Side-chain changes in a minibinder against a bacterial 4Fe-4S cluster-binding domain-containing protein

The binder covers a surface of this bacterial 4Fe-4S cluster-binding domain-containing protein that is built mostly from loops, with strand residues alongside. It offers hydrophobic side chains, a few charges and exposed backbone.

Target sequence: MRVKGIIEEDFANYKVPSMFINTCFCDFKCCTELDMDIGVCQNAPLAQSPIKEISDDVIYKHFESNPITKAVVVGGMEPMMQIDEIISLISLFRQNGDWSTFVVYTGYYPQEIENELALLRPLGNIVVKFGRFIPNKPSRHDYVLGINLSSDNQFADRIS

Starting binder, 91 residues: MTIEEAIEQFAEVYREEGIVFKDDIDYSELVEEAGDELLEVTLDEFREAAEEYFGGQREDLEDIIELAYEAKELSGNVEIMLKFLVTRVLQ

Predicted starting complex, target first:
Amino acid sequence: MRVKGIIEEDFANYKVPSMFINTCFCDFKCCTELDMDIGVCQNAPLAQSPIKEISDDVIYKHFESNPITKAVVVGGMEPMMQIDEIISLISLFRQNGDWSTFVVYTGYYPQEIENELALLRPLGNIVVKFGRFIPNKPSRHDYVLGINLSSDNQFADRIS
Amino acid sequence: MTIEEAIEQFAEVYREEGIVFKDDIDYSELVEEAGDELLEVTLDEFREAAEEYFGGQREDLEDIIELAYEAKELSGNVEIMLKFLVTRVLQ
Repeated sequence: MRVKGIIEEDFANYKVPSMFINTCFCDFKCCTELDMDIGVCQNAPLAQSPIKEISDDVIYKHFESNPITKAVVVGGMEPMMQIDEIISLISLFRQNGDWSTFVVYTGYYPQEIENELALLRPLGNIVVKFGRFIPNKPSRHDYVLGINLSSDNQFADRIS
Repeated sequence: MTIEEAIEQFAEVYREEGIVFKDDIDYSELVEEAGDELLEVTLDEFREAAEEYFGGQREDLEDIIELAYEAKELSGNVEIMLKFLVTRVLQ
């Protein structure tokens, strides 16, 4: 899978200790919709980071060997631009009998990615955070994720 | 230091740095000052201290406390326990 990095033990993006996977690609829709410079995007520093290739087997072995992590969070740039790679990773976990929650952070809304959601649902135990960051909005506590989201248009839902 | 003092110190560092560096905060100096005494802290002692400091700030505080303590037991690492607690409550 192509990544910009992996945080072995993330405490900030889901209610349980998680592995966090930084995805590589973004269409910068949050900036273009607001007629903003890409440089003000929340992920602008990550956009400059180098792309790495890590096999799905290595990712799974790192997760399996960690005694405290209980979920995998897929975020970074825009995960839906790597949907086929994400499906392959989750499928490998399920093939190994690992049913840990996958949390996918997307800047899209549900109606924009109905096909991608349909591909994710059969994999089981999937949570998705929807919505693009909008500056100067109040934060919102999300009970599905157990965190405060940075703009109140964002929300999470368990899709399977 | 006591578990109460450790919670306060970790929370104080998170408030100063967590806006910018929430995933990269270095607590190692505080852990060195705490020494091994905090490894012996029980769940009940940890819960009492965390509820004293953070009580009423989160509806899910009990779940956070239990997960933080479990993470310490599974890892043998007090820094993980305190980092998880303050990150989950304050972020």

On the target, the site takes in the loop from Asp10 to Pro17, a loop carrying Pro67, Ile68 and Lys70, and the stretch from His141 to Asn148. The binder meets it with helices 5 and 6 and some loop residues. Below, changed residues are always the binder's, and the partners they touch are the target's. Each mutant is made from, and compared with, the best design so far, called the incumbent. All structures and outcomes here are computed, with no measured affinities behind them.

1. Problem: Phe84, in helix 6, packs against target Phe11, Val16 and Pro17. What does Phe84Leu do? Solution: Predicted affinity is much lower. Leucine reaches only Phe11, and although some contacts form elsewhere, binder Leu67 loses Val16 and Arg58 loses Gly146. The smaller side chain probably cannot span the hydrophobic patch that the ring covers.

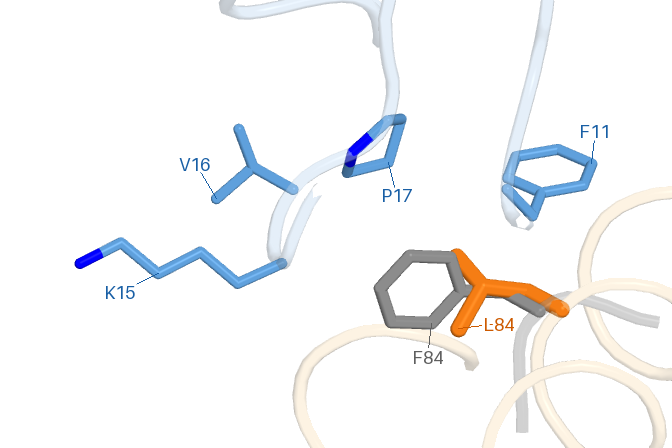
Phe84Leu beside target Phe11, Lys15, Val16 and Pro17, with the old side chain gray, the new one orange and target residues blue. Throughout, dashed lines are the polar contacts of just the one model drawn; the text counts only contacts that most of the models share.

2. Problem: Leu74 in helix 5 rests on target Pro67. In helix 6, Thr87 touches Phe11 and Ala12, while Arg88 hydrogen-bonds to the backbone of Phe11 and Gly146. How does Leu74Glu/Thr87Asn/Arg88Gln fare? Solution: It is far less likely to bind, by the model, and has no reliable placement. More polar side chains against hydrophobic partners may be costly, but this mutant cannot separate its changes.

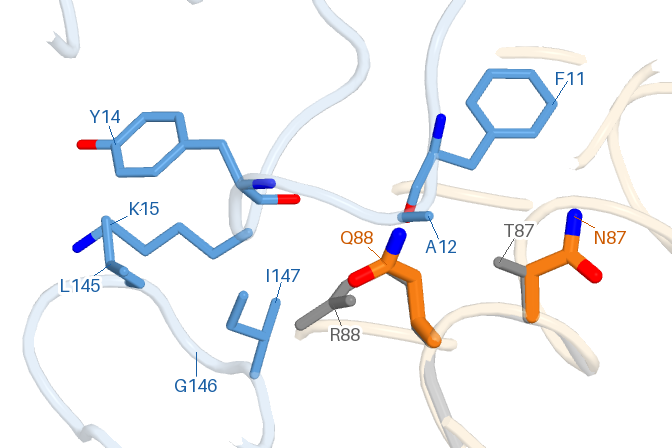
Arg88Gln and Thr87Asn, overlaid on the incumbent's pose, near target Phe11, Ala12 and Gly146.

3. Problem: Ala71, in helix 5, sits against target Ile68. What follows from Ala71Phe? Solution: The change is predicted to be strongly deleterious. The ring touches Pro17 as well as Ile68, but the binder shifts, and the salt bridge between binder Glu70 and target Lys70 is among the contacts lost. There seems to be too little room for a large side chain.

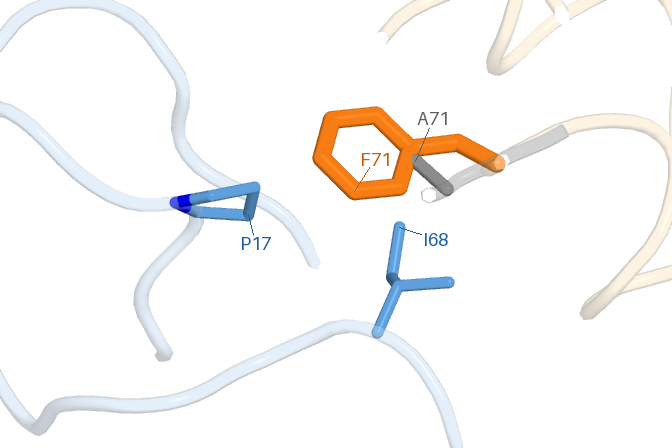
Ala71Phe with target Pro17 and Ile68.

4. Problem: Loop residue Asp23 lies near the like charge of target Asp10, Ser75 in helix 5 grazes Ile68, and Lys83 in helix 6 lies against Phe11. What is the effect of Asp23Lys/Ser75Leu/Lys83Met? Solution: The combination is predicted to diminish binding sharply. No dependable complex emerges, so whether Lys23 could pair with Asp10 stays unknown, as does each change's share of the loss.

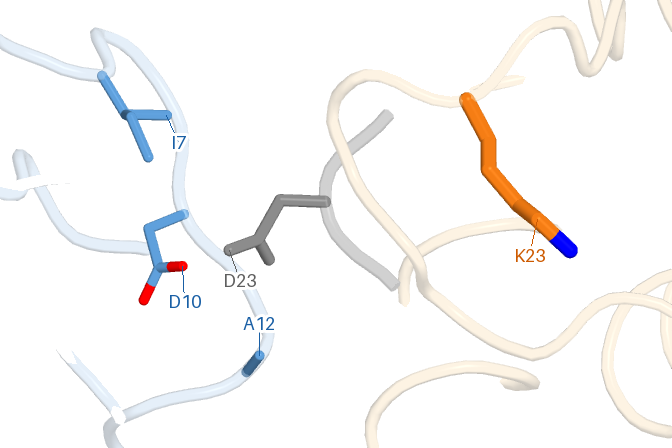
Asp23Lys, overlaid on the incumbent's pose, near target Ile7, Asp10 and Ala12.

5. Problem: What about Lys83Met alone, replacing the lysine that leans on target Phe11? Solution: Predicted affinity is again much lower. Methionine keeps the Phe11 contact, and binder Ser75 and Gln91 gain contacts, but Leu67 and Phe84 lose Val16 and Ala71 loses Ile68. Packing appears to loosen elsewhere, for reasons the contacts do not reveal. This change could account for much of the previous result.

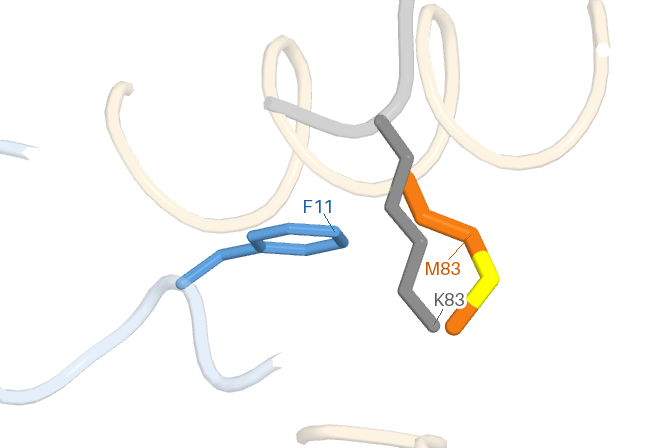
Lys83Met beside target Phe11.

6. Problem: Arg88 donates hydrogen bonds to the target backbone at Phe11 and Gly146. How does Arg88Ala compare? Solution: By the model, this mutant is much less likely to bind, and its position on the target is uncertain. A methyl group cannot hydrogen-bond, which suggests that this site needs a polar side chain able to reach the backbone.

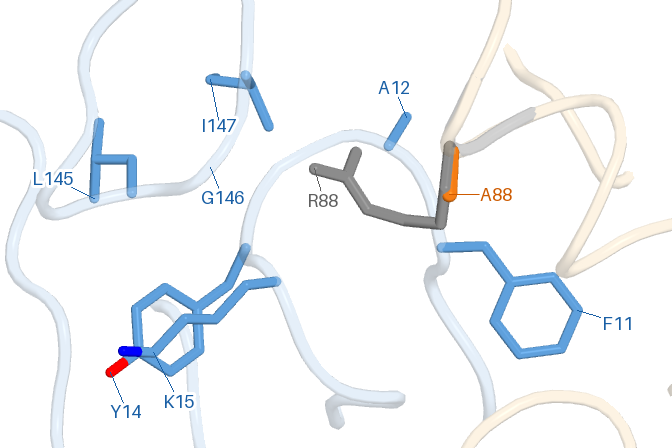
Arg88Ala, overlaid on the incumbent's pose, near target Phe11, Tyr14 and Gly146.

7. Problem: Arg58, in a binder loop, also hydrogen-bonds to the backbone of target Gly146. What happens with Arg58Gly? Solution: The change is predicted to be neutral, and the incumbent stays. Glycine makes no lasting contact, but neighbouring Glu59 now packs against target Tyr143 and hydrogen-bonds to it, perhaps making up the difference.

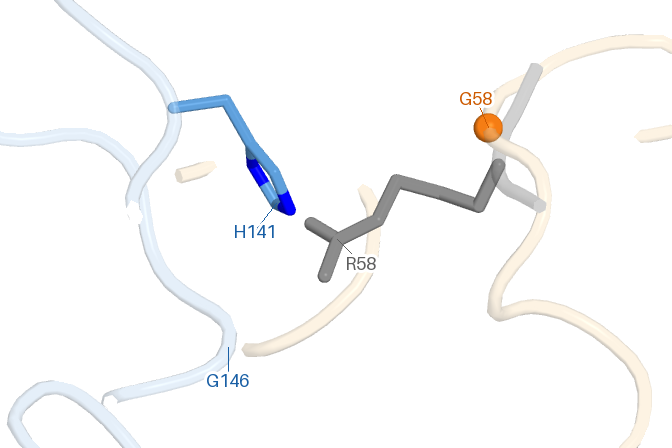
Arg58Gly with target His141 and Gly146.

8. Problem: How does Phe84Met affect the position that packs on target Phe11, Val16 and Pro17? Solution: It is predicted to diminish binding greatly. Methionine holds Phe11 and Pro17 but misses Val16. Despite gains elsewhere, binder Leu67 also loses Val16, Leu74 loses Pro67 and Arg58 loses Gly146. Like leucine, a flexible chain seems a poor substitute for the broad, flat ring.

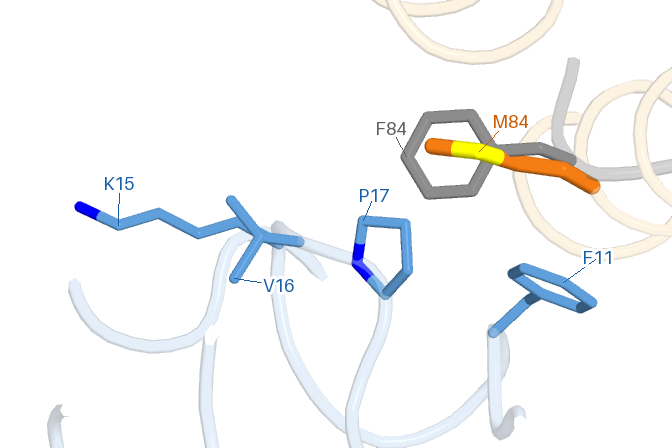
Phe84Met beside target Phe11, Val16 and Pro17.

9. Problem: Loop residue Lys22 only brushes target Ala12. What does Lys22Ile bring? Solution: The model predicts far lower affinity. Isoleucine does pack against Ala12, and no other contact is lost, so the contacts leave this result unexplained.

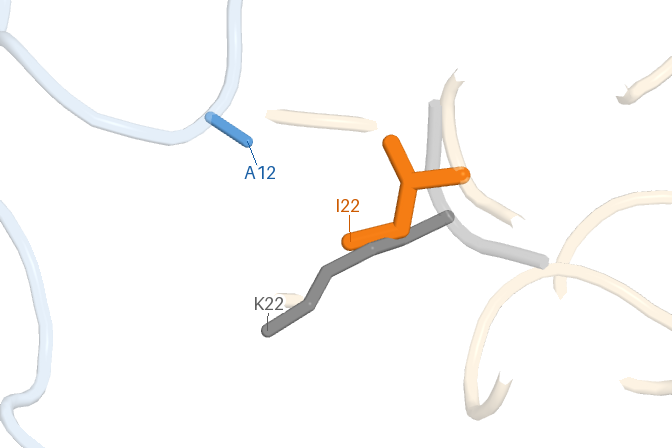
Lys22Ile beside target Ala12.

10. Problem: In helix 5, Leu67 touches target Val16 and Lys70, and Glu70 forms a salt bridge with that lysine. Ile80 in helix 6 touches Ile68. How does Leu67Ile/Glu70Gln/Ile80Leu fare? Solution: Together the changes are predicted to be highly deleterious. Ile67 moves to Pro17, Leu80 moves to Phe11, and uncharged Gln70 has no stable partner. Giving up the Ile68 contact and the salt bridge together may matter, though no single change can be blamed.

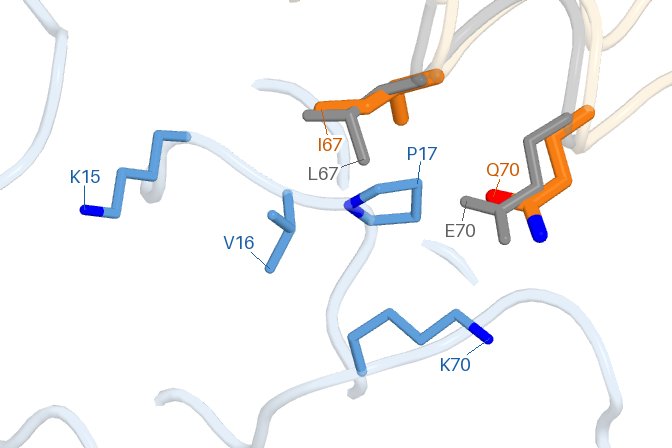
Leu67Ile and Glu70Gln with target Val16, Pro17 and Lys70.

11. Problem: What does Arg88Gln do by itself, where arginine bonds to the backbone of target Phe11 and Gly146? Solution: It is predicted to boost binding, and this mutant becomes the incumbent. Glutamine keeps the hydrogen bond to Phe11 and trades Gly146 for the backbone of Tyr14. The shorter, neutral amide may fit this loop better while still bonding as alanine cannot. The loss in mutant 2 therefore probably involves its other changes.

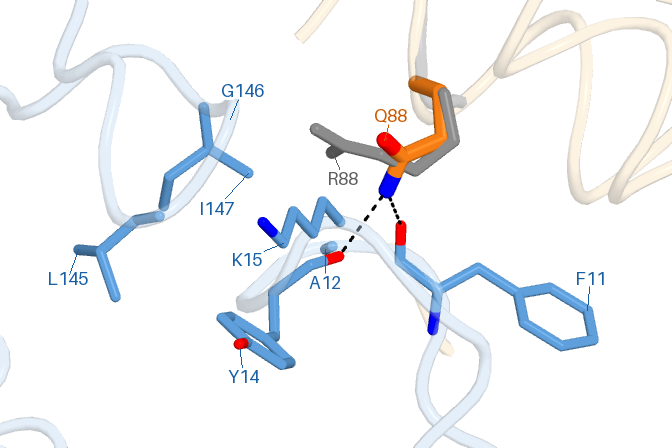
Arg88Gln among target Phe11, Tyr14, Lys15 and Gly146.

12. Problem: Loop residue Glu59 skims target Tyr143, Lys83 packs against Phe11, and Gln88 bonds to the backbone of Phe11 and Tyr14. What comes of Glu59Phe/Lys83Ala/Gln88Ala? Solution: The mutant is far less likely to bind, by the model, which cannot place it with confidence. Losing the hydrogen bonds at 88 is a plausible cause, given mutant 6, although the other changes may contribute.

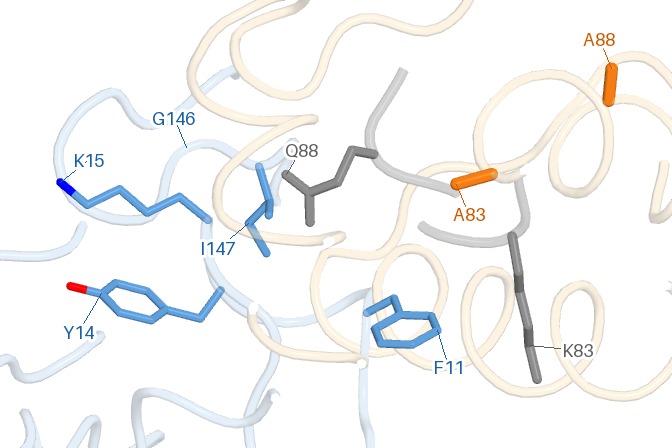
Gln88Ala and Lys83Ala, overlaid on the incumbent's pose, near target Phe11, Tyr14 and Lys15.

13. Problem: Ile80 touches target Ile68, and Phe84 covers Phe11, Val16 and Pro17. Terminal Gln91 lies against Ala12 and Ile147, with a backbone hydrogen bond to Asn148. What is the effect of Ile80Tyr/Phe84Gln/Gln91Phe? Solution: Predicted affinity is much lower, and no trustworthy pose is found. A polar amide at 84 is a natural suspect, since even hydrophobic replacements fare badly there, but it is not tested alone.

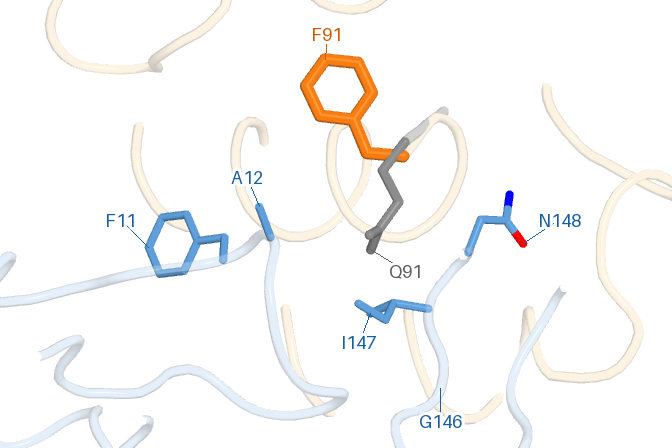
Gln91Phe, overlaid on the incumbent's pose, near target Ala12, Ile147 and Asn148.

14. Problem: How does Ala71Glu affect the helix 5 position facing target Ile68? Solution: The change is predicted to be severely deleterious, leaving the binder without a convincing placement. Glutamate probably crowds a tight space and presses a charge against a hydrophobic side chain.

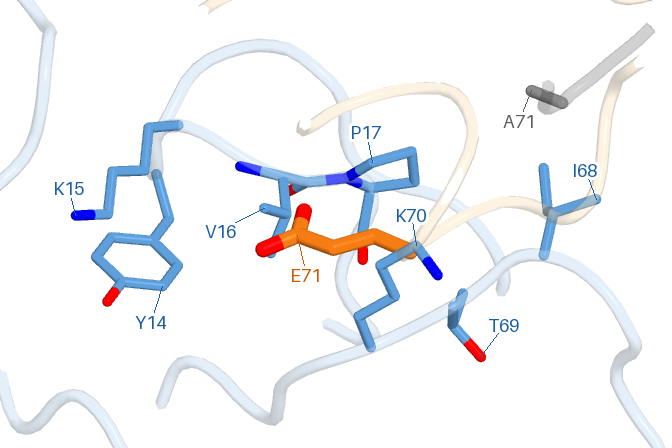
Ala71Glu, overlaid on the incumbent's pose, near target Pro17, Ile68 and Lys70.

15. Problem: Lys22 grazes target Ala12, Lys83 lies on Phe11, and Phe84 spans Phe11, Val16 and Pro17. What does Lys22Arg/Lys83Ala/Phe84Tyr do? Solution: It is predicted to diminish binding heavily. Tyrosine keeps the ring's contacts and adds a hydrogen bond to the Lys15 backbone, and Ala83 still touches Phe11. However, Arg22 has no steady partner, and binder Leu67 loses target Val16 and Lys70. The hydroxyl may disturb nearby packing, but either lysine change could also be responsible.

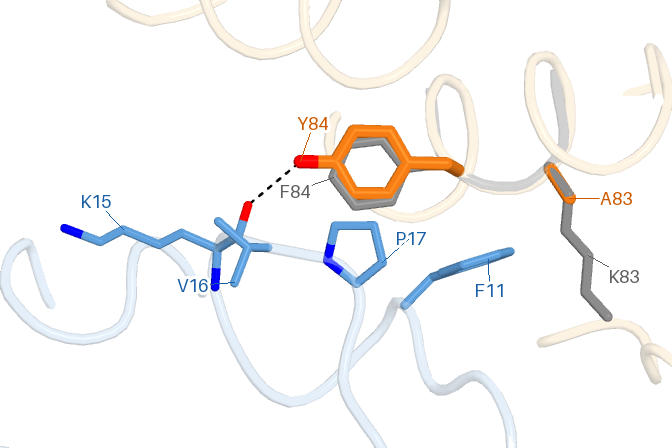
Phe84Tyr and Lys83Ala with target Phe11, Lys15, Val16 and Pro17.

16. Problem: Thr87 packs against target Phe11 and Ala12. How does Thr87Ile compare? Solution: Predicted affinity is about the same, so the change is not kept. Isoleucine touches the same residues. Both side chains branch at the beta carbon, and that shape may count for more here than the hydroxyl.

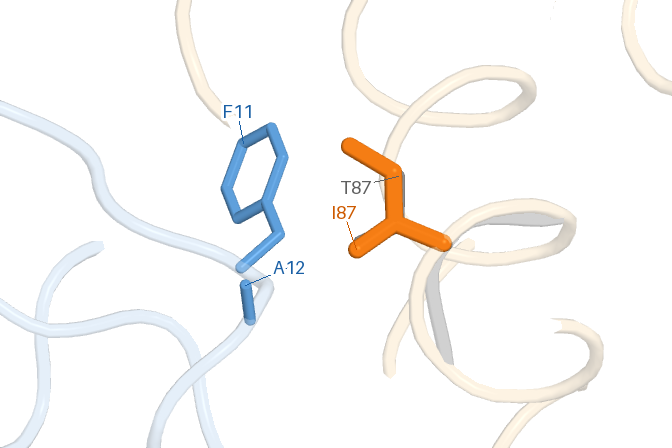
Thr87Ile beside target Phe11 and Ala12.

17. Problem: Arg58 bonds to the backbone of target Gly146, Glu59 skims Tyr143, and Ala71 meets Ile68. What follows from Arg58Trp/Glu59His/Ala71Val? Solution: The model makes this mutant much less likely to bind. Trp58 finds no lasting partner, His59 packs against His141, and Val71 still touches Ile68, but the binder shifts. The shift recalls Ala71Phe and may reflect crowding at 71, though the loop changes cannot be excluded.

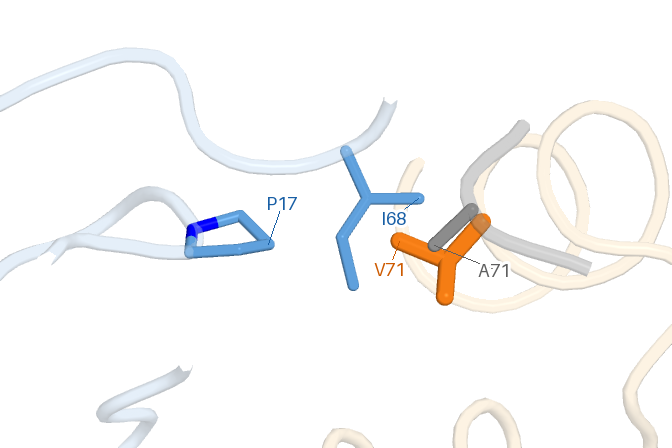
Ala71Val with target Pro17 and Ile68.

18. Problem: In the incumbent, Asp23 rests on target Ile7, and Leu67 on Val16 and Lys70. Gln91 touches Ala12 and Ile147, with a backbone hydrogen bond to Asn148. What is the effect of Asp23Asn/Leu67Ile/Gln91Asn? Solution: The combination is predicted to be beneficial and becomes the incumbent. Asn23 packs against Asp10 and hydrogen-bonds to it and to the Phe11 backbone. Ile67 moves to Pro17, while Asn91 bonds to the Ala12 backbone and keeps its link to Asn148. Binder Glu70 loses its salt bridge. Removing a negative charge near Asp10 and adding hydrogen bonds plausibly help, but the credit cannot be divided.

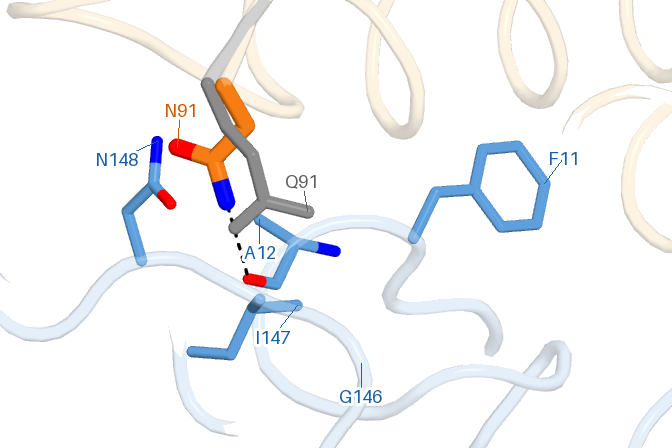
Gln91Asn near target Ala12, Ile147 and Asn148.

The best design overall is mutant 18, carrying Asp23Asn/Leu67Ile/Arg88Gln/Gln91Asn. Its predicted affinity is far higher than that of the starting binder, and its interface is modelled with confidence.

Final binder: MTIEEAIEQFAEVYREEGIVFKNDIDYSELVEEAGDELLEVTLDEFREAAEEYFGGQREDLEDIIEIAYEAKELSGNVEIMLKFLVTQVLN

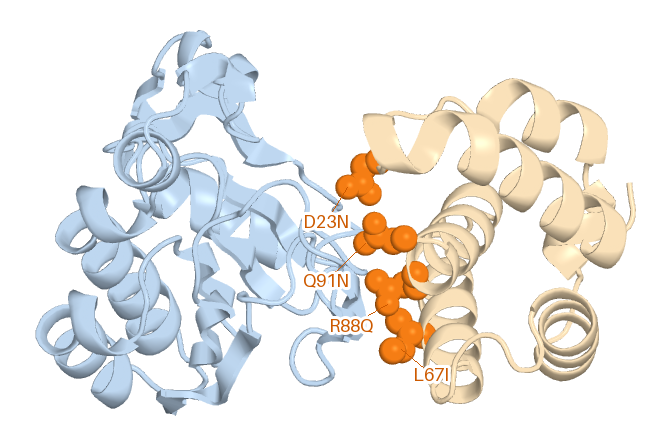
The whole final complex, with the target pale blue, the binder pale orange and side chains that differ from the start as orange spheres.

The predictions favor a binder that covers the target's hydrophobic patch closely and lines the neighbouring backbone with neutral amides. Position 84 prefers phenylalanine across target Phe11, Val16 and Pro17, flanked by lysine at 83 and threonine or isoleucine at 87. Position 71 prefers a small alanine against Ile68. Binder Ile67, Leu74 and Ile80 complete the packing on target Pro17, Pro67 and Ile68, though none is tested alone. Position 88 needs a hydrogen-bonding side chain, with glutamine favored over arginine. Asparagines at 23 and 91 add bonds around target Asp10 to Ala12, supported only as part of a combination.

The predictions argue against bulk or charge at 71, leucine or methionine at 84, alanine at 88, and hydrophobic swaps for Lys22 and Lys83. The Arg58 hydrogen bond and the Glu70 salt bridge appear dispensable. An added contact is no guarantee of higher predicted affinity, particularly when the binder shifts or loses packing elsewhere.